Client: The target is a WXG100 family type VII secretion target from Helicobacter, possibly a single domain of it. The site is a long, mostly helical surface, and the binder is a 71-residue minibinder with two helices.

Target: MHVHVNADELEKFAREIKSFLDTQQNATSRLRGAFNRVKSSWQDNKCKEFENNFSDLVNRLLRFNELAQGDINHLKKLIAVQREYERTRHGR

Starting binder: MAINKMLEKVEALADYAEELNKSGIPEDKKDEILFKAIKKLMKELQGLLKKIMERFEELFKENFKEVFGEN

The two are predicted to dock like this:
Amino acid sequence: MHVHVNADELEKFAREIKSFLDTQQNATSRLRGAFNRVKSSWQDNKCKEFENNFSDLVNRLLRFNELAQGDINHLKKLIAVQREYERTRHGR
Amino acid sequence: MAINKMLEKVEALADYAEELNKSGIPEDKKDEILFKAIKKLMKELQGLLKKIMERFEELFKENFKEVFGEN
């Protein structure tokens, strides 16, 4: 089965995914700060179990975002290749 | 979007914890309130993480497959 996708559609997808990733990265970093404020207002030993679980979730979100950003950078290279193919085929 | 709502809830909890410290309520009462609130937020955060990862995997895998056309 063949699927035709042009460079403009690829760029739209890359832009949408990039926006999603940027929003998630910013919100996740701010979420860590907000939890640190809760921790500062509460005795450390009583918060420890939740701190460990929270840190694990935040780190997994940040690691996921880092890997996904790398995938988007790879997609940018593929967009350039697709545009060159379209240029040679259409004379532009 | 959903993660921004989660952020607002955690920030509100932080503000509330600071207000509880100023209120002079007994420490045991403060702890009870905060344990209940943070347990609920942690459960919501775990669900949100799962949804975020699933959404990205759907968007990325499907679009990359169509772009490459070789797998």

Consultant: Every structure and binding effect discussed here is computed rather than measured.

Client: Binder F56, in helix 2, rests against target I17, L21, F64 and A68. How does F56Y change binding?

Consultant: It is predicted to boost binding and becomes the working design. Tyrosine keeps target I17, F64 and A68 and hydrogen-bonds to D71. Its hydroxyl probably suits the polar edge of this hydrophobic patch.

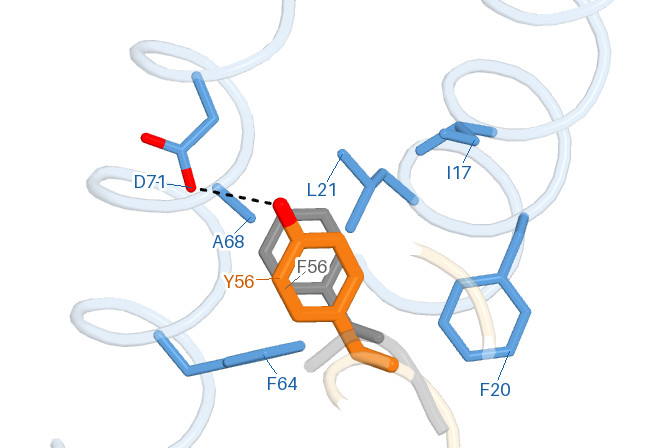
F56Y, with the old side chain gray, the new one orange, and target I17, F64, A68 and D71 blue. Here and below, any dashes link polar atoms that lie close in one sampled model; only those that persist from model to model count as bonds in the text.

Client: Binder A14, in helix 1, touches target R37 and V38. What is expected of A14L?

Consultant: Binding is likely much impaired, so alanine stays. No reliable bound arrangement emerges, which leaves crowding by the larger leucine as only a guess.

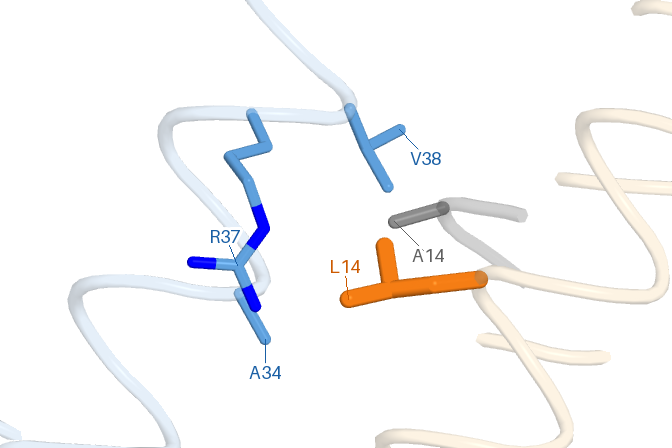
A14L beside target A34, R37 and V38.

Client: Binder M42 meets target N53 and F54, while binder F68 meets target L75 and L78. How does M42I+F68L compare?

Consultant: Its predicted affinity closely matches the working design, and neither mutation is kept. I42 touches target F50 and N53, while L68 finds no lasting partner, suggesting those tail contacts are dispensable.

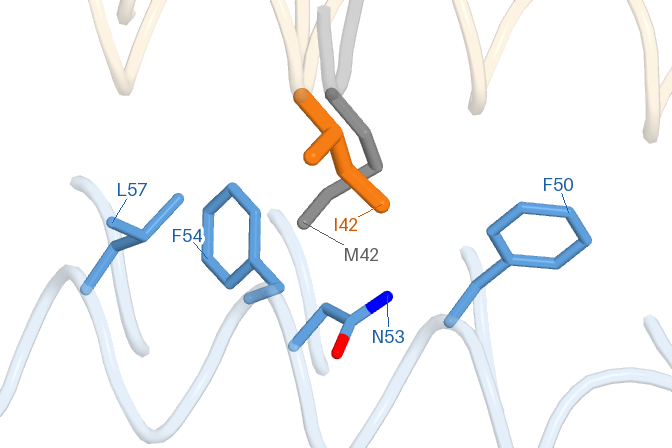
M42I near target F50, N53 and F54.

Client: Binder D15 forms a salt bridge with target R37. What does D15Q+M42Y do, again replacing the methionine by target N53 and F54?

Consultant: It erodes predicted binding and is dropped. Q15 loses the bridge, while Y42 spreads across target F50, N53, F54 and L57. Either lost charge pairing or added bulk could be responsible.

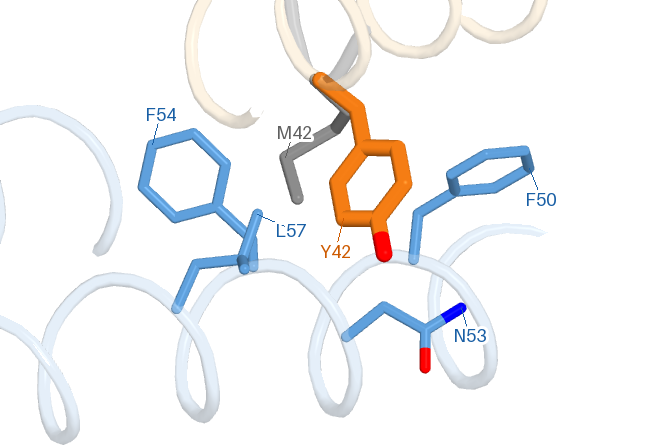
M42Y with target F50, N53, F54 and L57.

Client: Binder N63 lies against target F13. What is the outlook for N63S?

Consultant: Binding is likely comparable, and asparagine stays. Serine only grazes the target, but binder E66 now touches target F13, which may compensate.

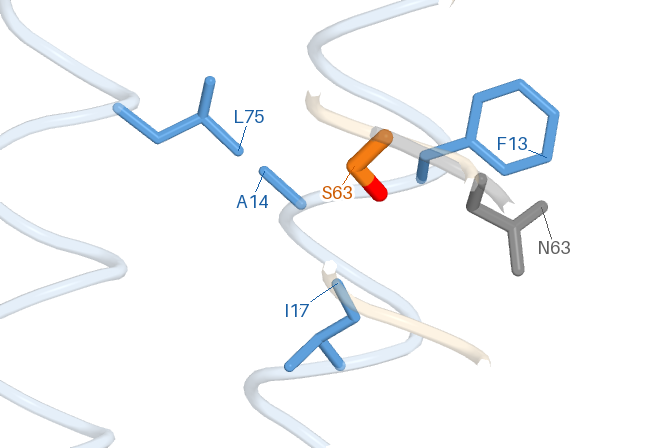
N63S near target F13, I17 and L75.

Client: Binder I52 sits among target F20, Q24 and L61. How does I52N compare?

Consultant: It falls short of the working design in predicted affinity. Asparagine retains only target F20, probably because a polar amide fills this largely greasy patch poorly.

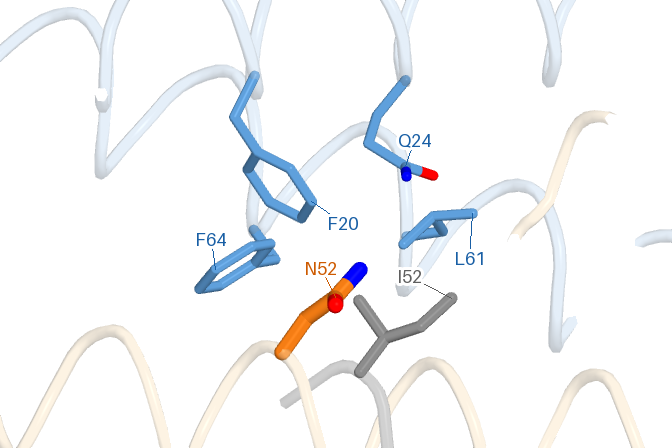
I52N with target F20, Q24, L61 and F64.

Client: Binder L13 touches target V38. How does L13F affect binding?

Consultant: It boosts modelled binding and is carried forward. The ring keeps target V38 and reaches W42, so added aromatic packing is a plausible reason.

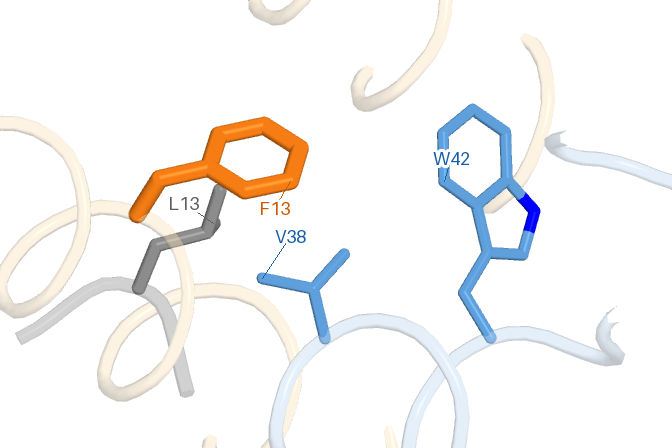
L13F beside target V38 and W42.

Client: With binder F13 against target V38 and W42, what should I expect from F13S?

Consultant: Binding is likely severely impaired, so phenylalanine stays. Serine holds no stable contact, and the binder shifts on the target. A large hydrophobic side chain here appears to anchor helix 1.

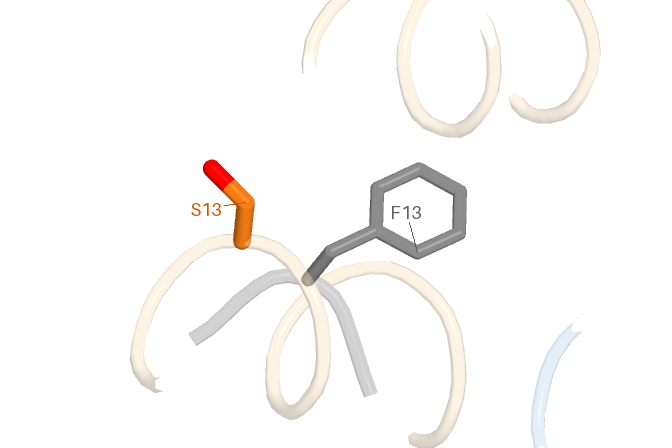
F13S, with the old binder laid onto the new pose.

Client: Binder F60 contacts target F13 and D71. How does the F60Y variant compare?

Consultant: It closely matches the working design in computed affinity and is not adopted. Tyrosine stays against target D71 and trades target F13 for I17, apparently an even exchange.

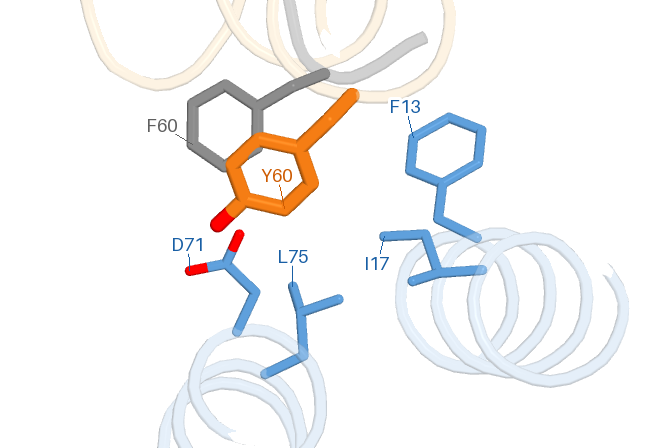
F60Y among target F13, I17 and D71.

Client: Binder R55 has no consistent target contact. What does R55E do?

Consultant: It is predicted to strengthen binding and joins the working design. Glutamate merely brushes target F20, so its own contacts don't explain the gain. The effect may be indirect: binder V10 now reaches target F54, and binder L45 and L49 reach target L57.

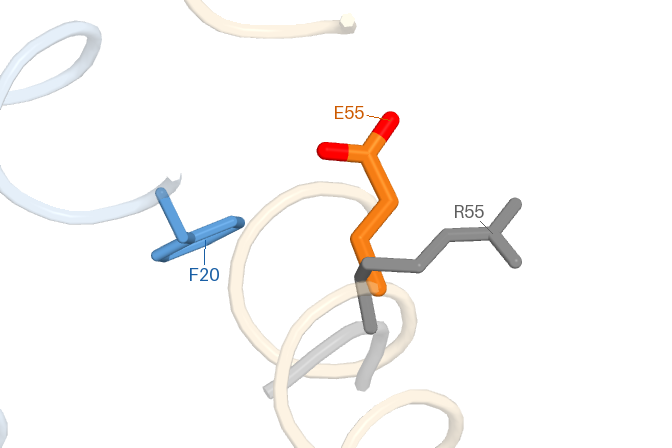
R55E near target F20.

Client: Binder V10 nestles against target L31, A34 and F54. What is expected of V10W?

Consultant: Binding is likely impaired, and valine stays. Tryptophan adds target F35 and F50, but binder F13 loses target V38, and binder A14 and D15 lose target R37. The bulky ring may pry that stretch of helix away.

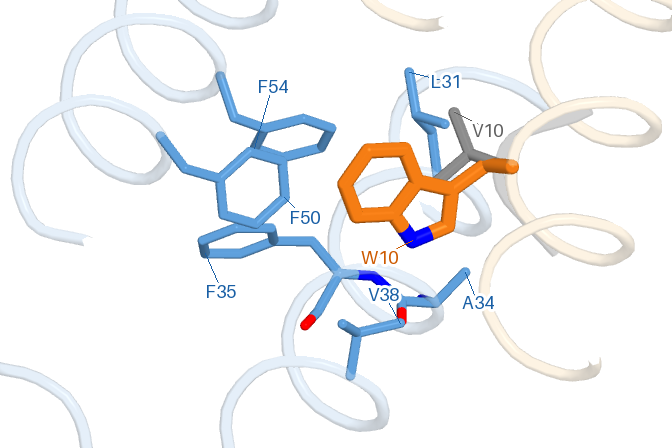
V10W among target L31, A34, F35, F50 and F54.

Client: Binder D31 hydrogen-bonds to target W42 and pairs with target K46, while binder I38 touches target W42 and F50. How does D31H+I38G compare?

Consultant: It outperforms the working design in predicted affinity, and both mutations are kept. H31 retains the hydrogen bond without the salt bridge. G38 hardly reaches target F50, which binder F13 and L41 now contact. Removing bulk may let those neighbours settle closer, but neither mutation can be credited alone.

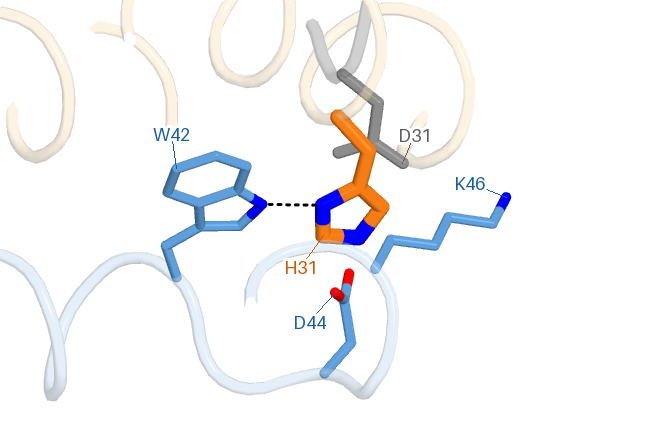
D31H with target W42, D44 and K46.

Client: Binder Y56 touches target I17, F20, F64 and A68 and hydrogen-bonds to D71. Binder F68 now lies on target V5 and L10. How does Y56I+F68Y change binding?

Consultant: It sharply erodes predicted binding and is discarded. I56 contacts target L21, Q24 and F64, without the D71 bond, while Y68 skims the target's N-terminus. Losing Y56's ring and hydroxyl is a plausible cause, though the effects aren't separated.

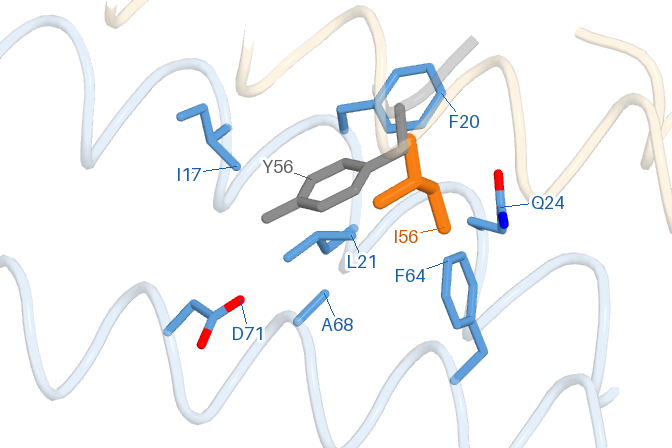
Y56I near target I17, L21, Q24, F64 and D71.

Client: Binder F35 leans on target W42. What is the forecast for F35W?

Consultant: Binding is likely comparable, so phenylalanine remains. Tryptophan keeps target W42 and adds E49, a contact that seems to contribute little.

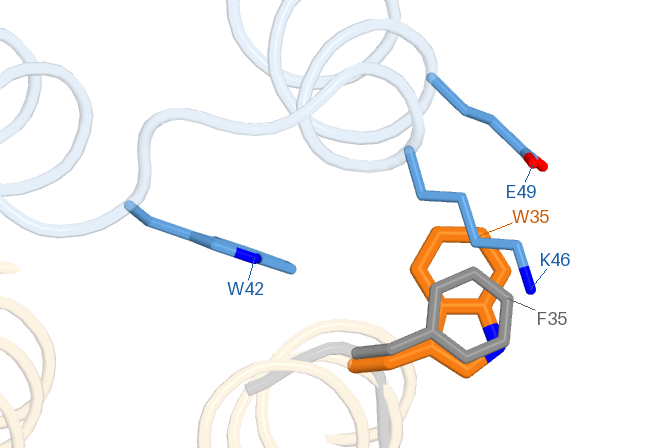
F35W beside target W42, K46 and E49.

Client: Binder D15 pairs with target R37, and binder I52 now touches target F64. How does D15I+I52Y compare?

Consultant: Its predicted affinity falls far short of the working design. I15 loses the salt bridge. Y52 contacts target F20, Q24, L61 and F64, but binder I3, M6 and L7 each give up some packing. Tyrosine may crowd helix 1, and the lost charge may also matter.

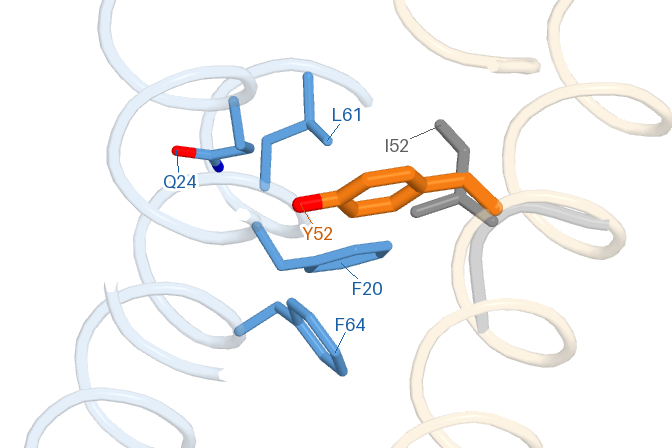
I52Y among target F20, Q24, L61 and F64.

Client: Binder H31 hydrogen-bonds to target W42. What does H31N do?

Consultant: It leaves predicted binding about as it is, and histidine stays. Asparagine hydrogen-bonds to target W42 and D44, suggesting that either polar side chain serves beside this loop.

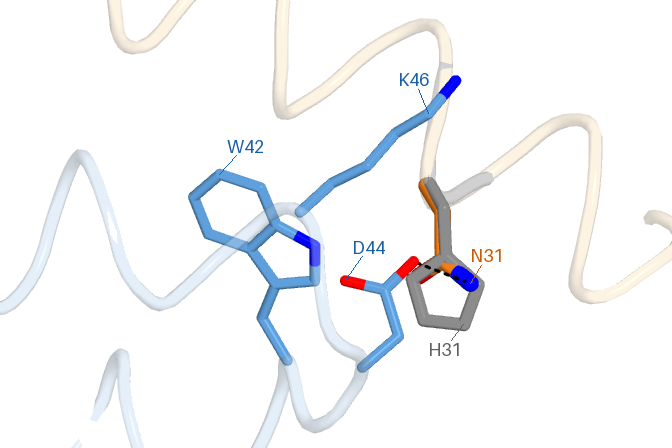
H31N with target W42, D44 and K46.

Client: Which design is best overall?

Consultant: The one carrying L13F+D31H+I38G+R55E+F56Y. It is predicted to bind far better than the start, with a confidently modelled interface.

Final binder: MAINKMLEKVEAFADYAEELNKSGIPEDKKHEILFKAGKKLMKELQGLLKKIMEEYEELFKENFKEVFGEN

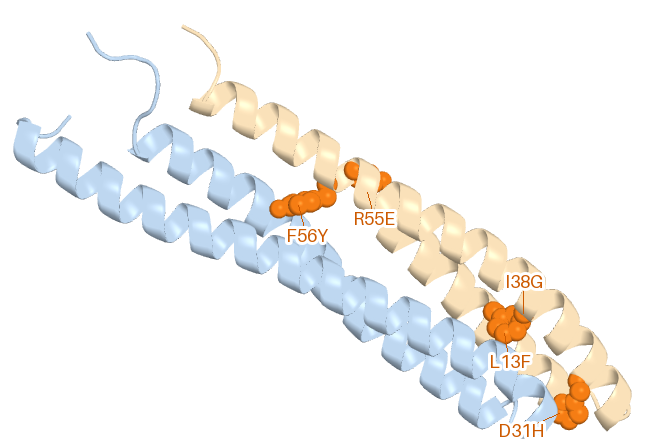
The final complex, with the target pale blue, the binder pale orange, and side chains that differ from the start as orange spheres.

Client: What does this target want from a binder?

Consultant: The predictions favor a long hydrophobic face with well-placed aromatics: binder F13 against target V38, W42 and F50, and binder Y56 against target I17, F20, F64 and A68, its hydroxyl reaching D71. Between them, they favor moderately sized hydrophobic side chains at binder V10 and I52, while binder M42, L45 and L49 cover the area around target F54 and L57.

At the edges, the favored design sets acidic binder D15 and E18 against target R37 and offers target W42 a hydrogen-bond partner at binder position 31. Glutamate is preferred to arginine at binder 55, while G38 has support only as part of a pair.

The predictions argue against serine at binder 13, leucine at 14, tryptophan at 10 and asparagine at 52. Variants replacing binder D15 or Y56 also fare poorly, though each carries a second mutation. A larger ring seems useful only where it fits without dislodging helix 1.